Interviewer: The target is a DUF6966 domain-containing protein from an unclassified Arthrobacter: MEILSPAAEVSALNIQQPVEEIRDEILSAAAAVRAAARLENDEWRSGVAARIEELFAGVTEAGDLRERAADCLGLYGGMGSFSDVGTELMSDAVSKLRVPLVRARAFEAE

The starting nanobody is: QVQLVESGGGLVQPGRSLRLSCAASGYKVILLDMAWYRQAPGKQRELVASITGSGSTNYADSVKGRFTISRDNGKNTVYLQMNSLKPEDTAVYYCNVRWQDYWGQGTQVTVSS

The two are predicted to dock like this:
């Protein structure tokens, strides 16, 4: 039985990413934020990162991917926001998490 | 930037009920651990109730069985239902993002005959 997967569709169009691939990038990046936050004893960012992992675990639908990403991108505000950090380790992790979130928010499926 | 706005406070007689609301903007409450604190004049601010992003709740012993924290993700609002109010519950009530310095301005609850 042949199964047309989102990965096959992305390869054919060379412009789309499968929902699960972007979800897994978000999960990996959120785990890195959580690890950095625990190392720096940053309870707030540790909790937010764990919650992001919960929100994206098991996401398979493009609509859910977009909605969850939109919710999370609200974290990236100005002064005093989730992204306003003073260490290189945390700044790097938080910035890297934003990348797949932006891709998720912009994700379009057929 | 998170903004939190408390409402629903007032003057009530002992034994009555109030429901406090905390409307959030900037962040989705589904991402946050939220709490209600209270502070009576001359006393330290104390935790009253908390709710995690997953929906798990915790209560101070003095309010267990009388107060209920809840959340409406669609309205981006956290609630505190306060039943069987006592004079000891008189305080300014604040909502807060846990582990964070994001606070509302507070809403006064006064329980007096």
């Amino acid at each position: 039985m042949e199964i047309l997967s989102p990965a096959a569709e992305v390869s054919a169009l060379n412009i789309q990413q499968p929902v699960e691939e972007i979800r897994d990038e978000i999960l990996s990046a959120a785990a890195a934020v959580r690890a950095a936050a625990r190392l720096e004893n940053d309870e707030w960012r540790s909790g937010v990162a764990a919650r992001i992992e919960e929100l994206f675990a098991g996401v398979t639908e493009a609509g859910d991917l977009r909605e969850r990403a939109a919710d999370c991108l609200g974290l990236y505000g100005g002064m005093g926001s989730f992204s306003d950090v003073g260490t290189e380790l945390m700044s790097d992790a938080v910035s890297k998490l934003r990348v797949p979130l932006v891709r998720a928010r912009a994700f379009e499926a057929e | 930037q998170v903004q939190l706005v408390e409402s629903g406070g007032g003057l009530v007689q002992p034994g009555r009920s109030l429901r406090l609301s905390c409307a959030a903007s900037g962040y989705k409450v589904i991402l946050l651990d939220m709490a209600w604190y209270r502070q009576a004049p001359g006393k330290q601010r104390e935790l009253v109730a908390s709710i995690t992003g997953s929906g798990s709740t915790n209560y101070a012993d003095s309010v267990k069985g009388r107060f209920t924290i809840s959340r409406d993700n669609g309205k981006n609002t956290v609630y505190l239902q306060m039943n069987s109010l006592k004079p000891e519950d008189t305080a300014v009530y604040y909502c807060n993002v846990r582990w964070q310095d994001y606070w509302g301005q507070g809403t006064q609850v006064t329980v007096s005959s």

How does it sit on the target?

Designer: It has no reliable pose. Every structure and binding effect here is computed rather than measured. Numbering runs sequentially along each chain, and all substitutions are in the nanobody.

Interviewer: Good or bad for binding: Leu31→Tyr with Tyr102→Pro?

Designer: Bad, by prediction. CDR1 gains an aromatic ring and CDR3 a backbone-restricting proline, but neither version settles into place, so contacts cannot explain the result. The starting sequence remains the working design.

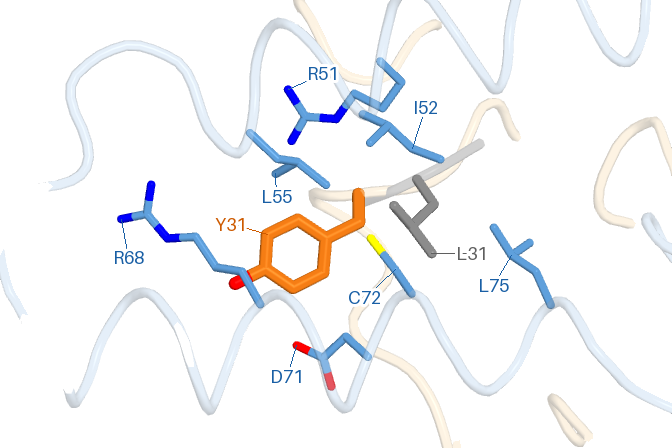
Leu31→Tyr, old side chain gray and new orange, with target residues in blue, including Leu55, Asp71 and Leu75. These views use one predicted model apiece and draw its polar contacts as dashes; only those that persist from model to model count as bonds in the text.

Interviewer: Would swapping the working design for the Leu31→Phe, Trp99→Tyr mutant improve binding?

Designer: Yes, a predicted improvement, and both carry forward. A pose emerges with Phe31 against target Arg51, Leu55, Asp71, Cys72 and Leu75, while Tyr99 only grazes target Glu43. A nonpolar ring plausibly suits that partly hydrophobic helical surface, though the two effects cannot be separated.

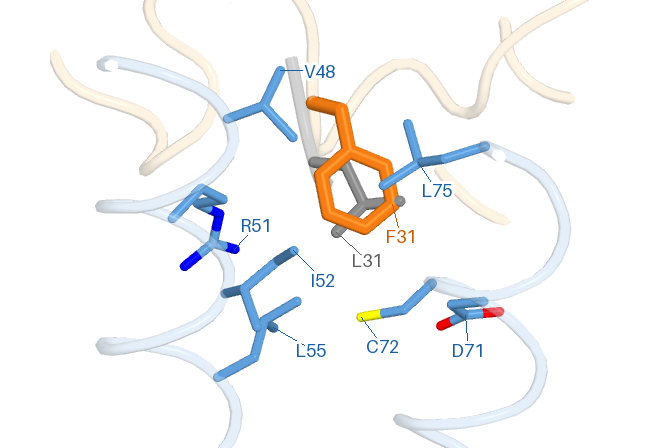
Leu31→Phe among target residues including Arg51, Leu55, Cys72 and Leu75.

Interviewer: Should Ile30→Gln with Ser54→Gly go into affinity maturation?

Designer: Not on this design; the pair is predicted to undermine binding. Ile30 rests on target Leu55 and Asp71 and hydrogen-bonds through its backbone to target Arg51, while Ser54 in CDR2 brushes target Arg51 and Glu54. The mutant has no dependable pose, leaving the cause unclear.

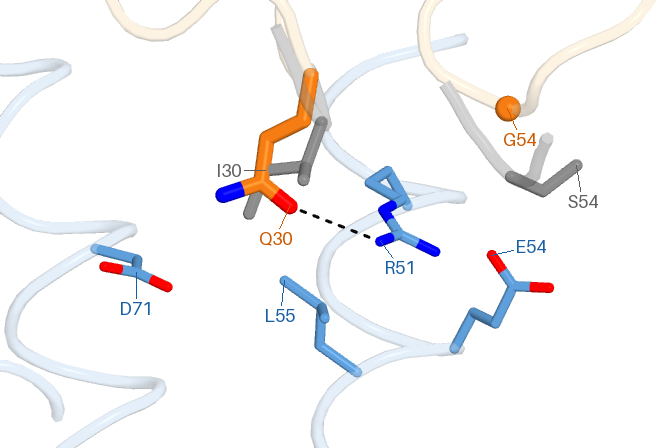
Ile30→Gln and Ser54→Gly with target Arg51, Glu54, Leu55 and Asp71.

Interviewer: How does the Asp33→Glu, Gln100→Arg mutant compare with the working design in affinity?

Designer: It is predicted to outperform it, so both stay. Arg100 keeps glutamine's contact with target Trp44 and adds a hydrogen bond to the target's Gly80 backbone, perhaps through its longer reach. Position 33 makes no consistent contact either way, but could act indirectly. Phe31 also trades target Arg51 for Ile52.

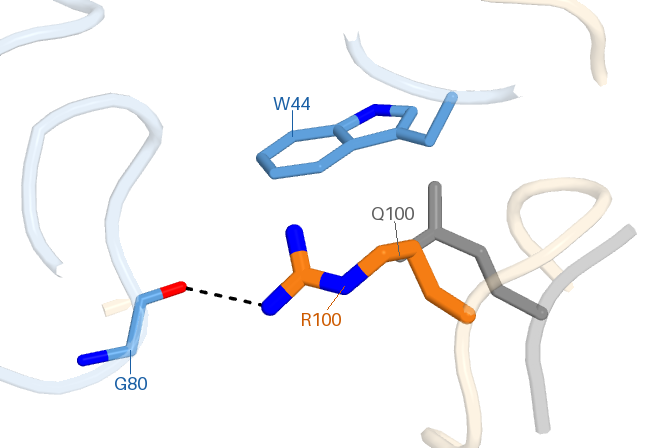
Gln100→Arg with target Trp44 and Gly80.

Interviewer: Would Gly26→His with Phe31→Arg be a gain or a loss?

Designer: A large predicted loss, with no settled pose. Gly26 only skims target Gly74, whereas Phe31 nestles against target Ile52, Leu55 and Leu75. Putting a charge among those hydrophobic side chains is the likelier problem.

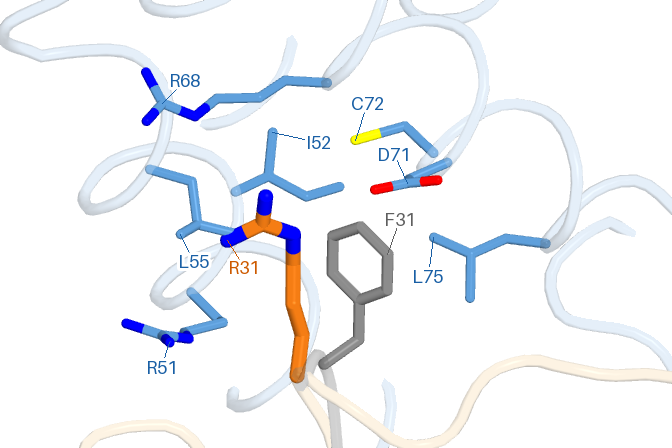
Phe31→Arg, overlaid on the earlier pose, with target Ile52, Leu55, Asp71 and Leu75.

Interviewer: How would Arg98→Leu with Tyr102→Met change the interaction?

Designer: It would weaken it in the model. Arg98 lightly touches target Trp44, and Tyr102 target Gly80; neither nonpolar replacement holds a contact. Phe31 also shifts from target Ile52 back to Arg51, so these CDR3 residues may influence how CDR1 sits.

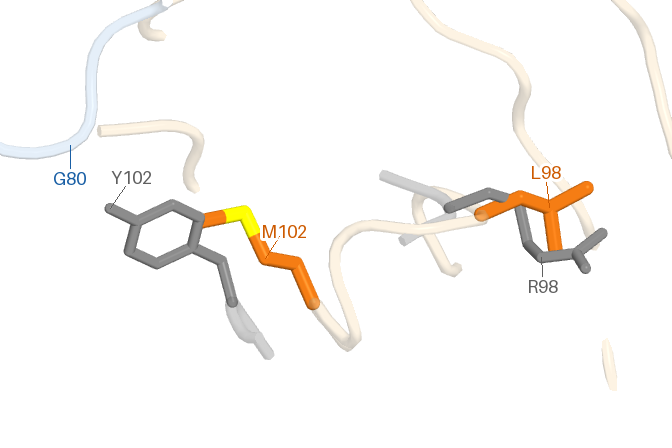
Arg98→Leu and Tyr102→Met with target Gly80.

Interviewer: Good or bad for binding: Phe31→Tyr with Gly53→Glu?

Designer: Very bad, as computed, and the pose becomes uncertain. Tyrosine brings a hydroxyl to Phe31's largely nonpolar site. Glutamate adds bulk and charge where Gly53's backbone hydrogen-bonds to target Arg51. Either could spoil the fit.

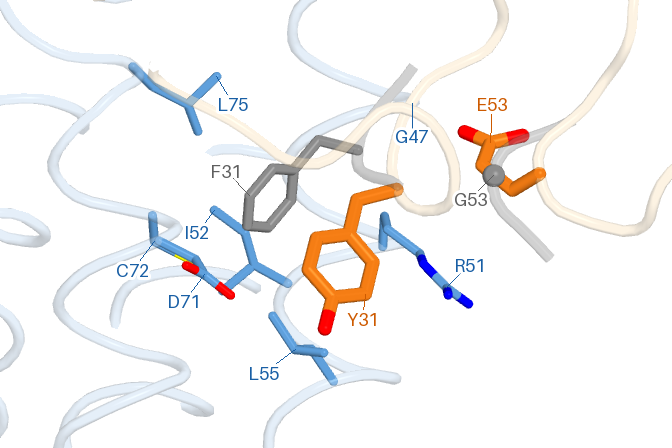
Phe31→Tyr and Gly53→Glu with target residues including Gly47, Arg51, Leu55 and Leu75.

Interviewer: Would switching to the Tyr27→Asn, Leu32→Phe mutant improve binding?

Designer: Yes, a modelled improvement, and it becomes the working design. Leu32 only grazes target Trp44 and Val48, while Phe32 presses against both and Leu75. Position 27 gives up contacts with target Trp44, Leu75 and Ser81, and its hydrogen bond moves from the target's Phe82 backbone to Gly74's. The new ring seems to take over hydrophobic surface that the old one vacates.

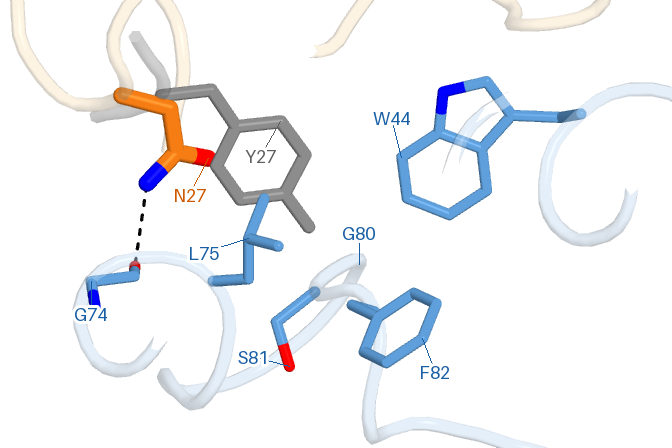
Tyr27→Asn with target residues including Trp44, Gly74, Leu75 and Phe82.

Interviewer: Should Phe32→Gly with Tyr99→Thr go into affinity maturation?

Designer: No; predicted binding drops sharply, and no clear pose remains. Glycine removes the ring covering target Trp44, Val48 and Leu75. Tyr99 by now lies against target Glu43 and Trp44, hydrogen-bonding to the glutamate, and threonine is probably too short to do likewise.

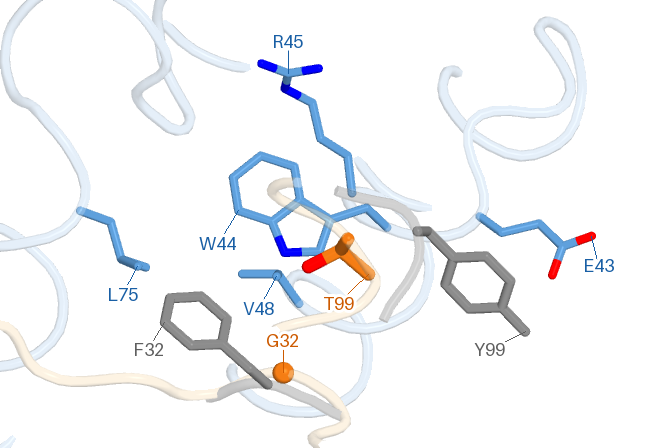
Phe32→Gly and Tyr99→Thr, overlaid on the earlier pose, with target Glu43, Trp44, Val48 and Leu75.

Interviewer: How does the Phe31→Tyr, Phe32→Tyr mutant compare in affinity?

Designer: It falls far short in the prediction. Both rings keep their neighbors, and Tyr31 even adds a hydrogen bond to the target's Cys72 backbone, so the contacts do not explain it. Stripping water from the hydroxyls may cost more than that bond repays.

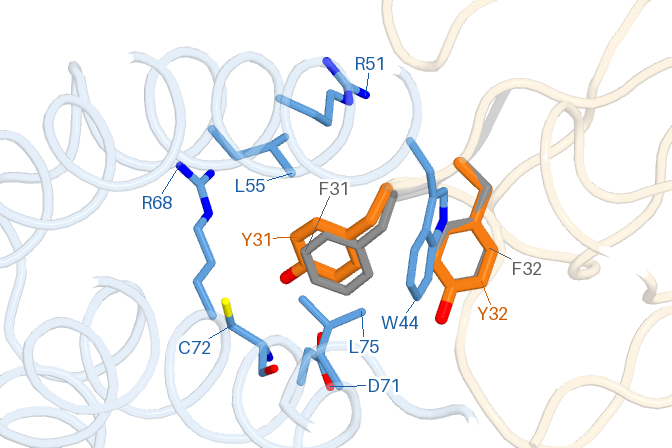
Phe31→Tyr and Phe32→Tyr with target residues including Trp44, Leu55, Cys72 and Leu75.

Interviewer: Would Asn27→Thr with Phe31→Tyr be a gain or a loss?

Designer: A large computed loss. Thr27 loses asparagine's hydrogen bond to the target's Gly74 backbone, while Tyr31 again keeps the ring contacts and bonds to target Cys72. Suspicion of that hydroxyl grows, although the lost bond could also matter.

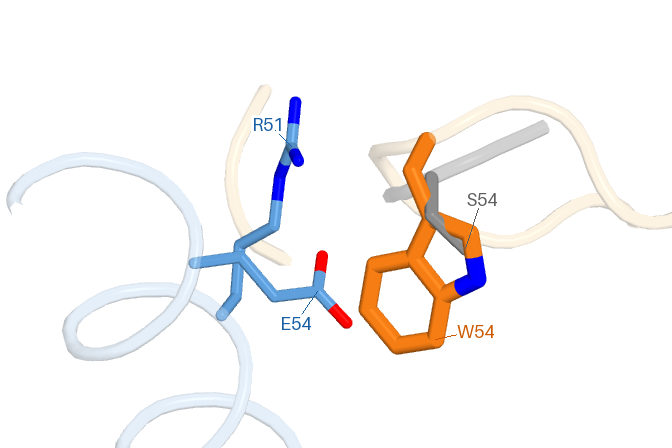
Asn27→Thr and Phe31→Tyr with target residues including Ile52, Leu55, Cys72 and Leu75.

Interviewer: How would Lys28→Tyr with Ser54→Trp change the interaction?

Designer: It is expected to weaken it greatly.

Wait: that mutant belongs before Asn27→Thr with Phe31→Tyr in the order of testing, though both are compared with the same working design. It has no reliable pose. Tyrosine cannot replace Lys28's salt bridge to target Asp71, and tryptophan may crowd target Arg51 and Glu54, which serine just brushes.

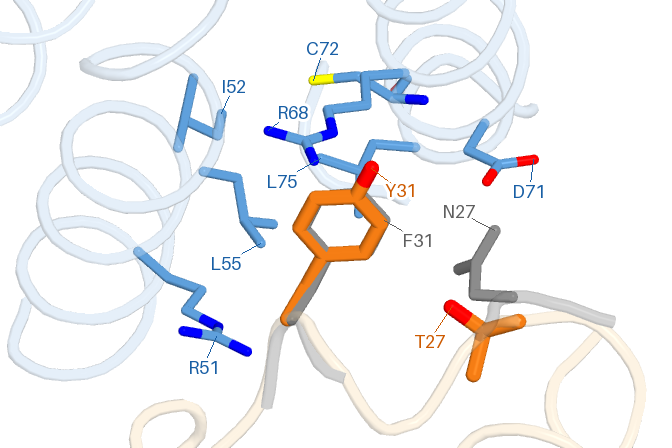
Phe31→Tyr and Asn27→Thr with target Leu55, Cys72 and Leu75.

Interviewer: Good or bad for binding: Phe32→Leu with Tyr99→His?

Designer: Very bad, by prediction, with no definite pose. Leucine stays hydrophobic but probably covers target Trp44, Val48 and Leu75 less fully, especially with Tyr27 gone. Histidine may not reach target Glu43 as tyrosine does.

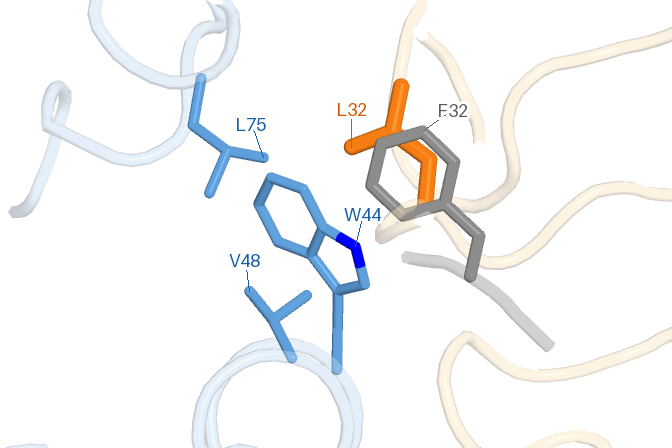
Phe32→Leu with target Trp44, Val48 and Leu75.

Interviewer: Would swapping the present working design for its Ile30→Gln, Ser54→Gly mutant improve binding?

Designer: Yes, a predicted improvement this time, and both carry forward. Gln30 keeps the backbone bond to target Arg51 and exchanges contact with target Leu55 for a hydrogen bond to Asp71. Gly54, like serine, skims target Arg51 and Glu54. Asn27 and Gly53 lose their bonds to target Gly74 and Arg51, respectively. The pair's value evidently depends on the substitutions around it.

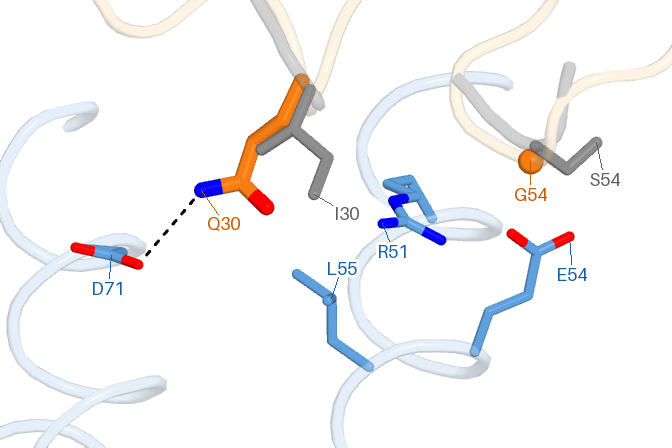
Ile30→Gln and Ser54→Gly with target Arg51, Glu54, Leu55 and Asp71.

Interviewer: Should Arg98→Tyr with Tyr102→Leu go into affinity maturation?

Designer: No; it severely undermines modelled binding and leaves the pose unresolved. Tyr102 now hydrogen-bonds to the target's Gly80 backbone, which leucine's side chain cannot do. Arg98 only grazes target Trp44, but might support the shape of CDR3.

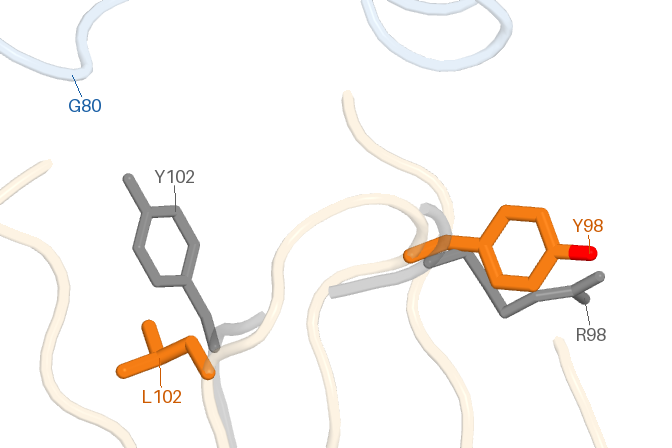
Arg98→Tyr and Tyr102→Leu, overlaid on the earlier pose, with target Gly80.

Interviewer: How does the Lys28→Arg, Tyr102→Asn mutant compare in affinity?

Designer: It is predicted to fall far short. Arginine keeps the charge yet loses lysine's packing and salt bridge with target Asp71, suggesting that geometry matters too. The shorter Asn102 loses the bond to target Gly80. Arg100 no longer sits near the like-charged target Arg45, but any relief seems insufficient.

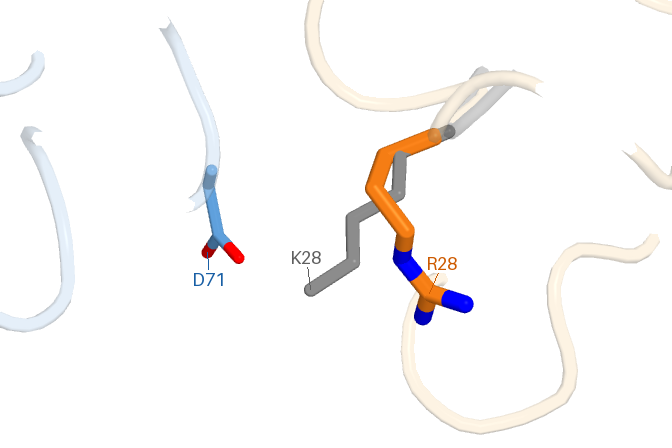
Lys28→Arg with target Asp71.

Interviewer: Would Phe31→Tyr with Tyr99→His be a gain or a loss?

Designer: A large predicted loss, without a trustworthy pose. The hydroxyl again may sit poorly near target Ile52, Leu55 and Leu75, while histidine offers a smaller ring where Tyr99 lies against target Glu43 and Trp44.

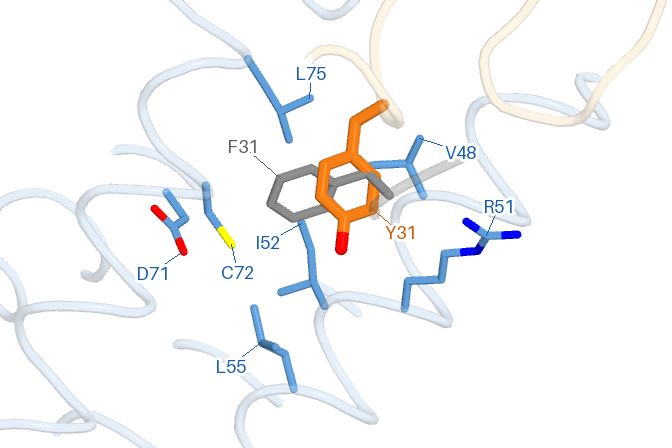
Phe31→Tyr with target residues including Ile52, Leu55, Cys72 and Leu75.

Interviewer: How would Gln30→Ile with Arg100→Gln change the interaction?

Designer: It would weaken it in the model. These reversions remove hydrogen bonds to target Asp71 and Gly80. Gly53 regains its bond to target Arg51, and the positive charge near target Arg45 disappears, but apparently neither compensates.

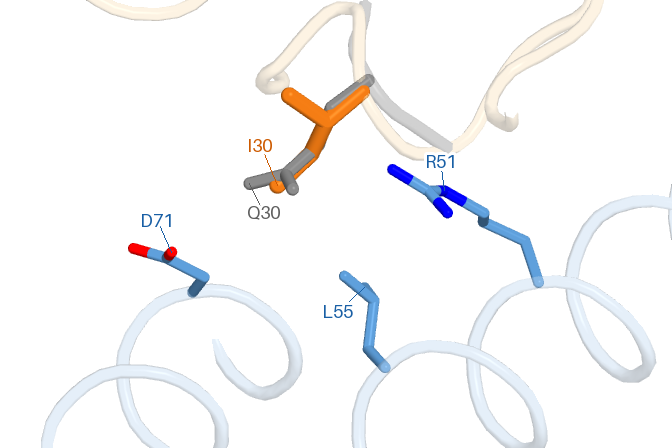
Gln30→Ile with target Arg51, Leu55 and Asp71.

Interviewer: Which design comes out best overall?

Designer: The one carrying Tyr27→Asn, Ile30→Gln, Leu31→Phe, Leu32→Phe, Asp33→Glu, Ser54→Gly, Trp99→Tyr and Gln100→Arg. Its predicted binding is far better than the starting design's, with moderate confidence in the interface.

Its sequence is: QVQLVESGGGLVQPGRSLRLSCAASGNKVQFFEMAWYRQAPGKQRELVASITGGGSTNYADSVKGRFTISRDNGKNTVYLQMNSLKPEDTAVYYCNVRYRDYWGQGTQVTVSS

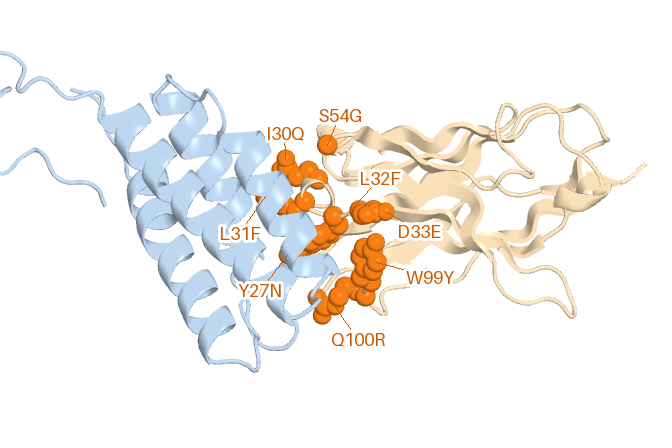
The final complex, target pale blue and nanobody pale orange, with side chains that differ from the start as orange spheres.

Interviewer: What does this target want from a binder?

Designer: The predictions favor two nonpolar rings in CDR1: Phe31 against target Ile52, Leu55, Cys72 and Leu75, and Phe32 against target Trp44, Val48 and Leu75. Beside them, Lys28 and Gln30 give target Asp71 a salt bridge and a hydrogen bond, though glutamine, paired with Gly54, is favored only in the later background. In CDR3, they favor Tyr99 and Arg100 against target Trp44, with Arg100 and Tyr102 as long hydrogen-bond donors to the target's Gly80 backbone.

They disfavor a hydroxyl or charge at nanobody position 31, smaller side chains at 32 and 99, and replacing Lys28, Arg98 or Tyr102. Because the substitutions come in pairs, each single-position preference remains an inference.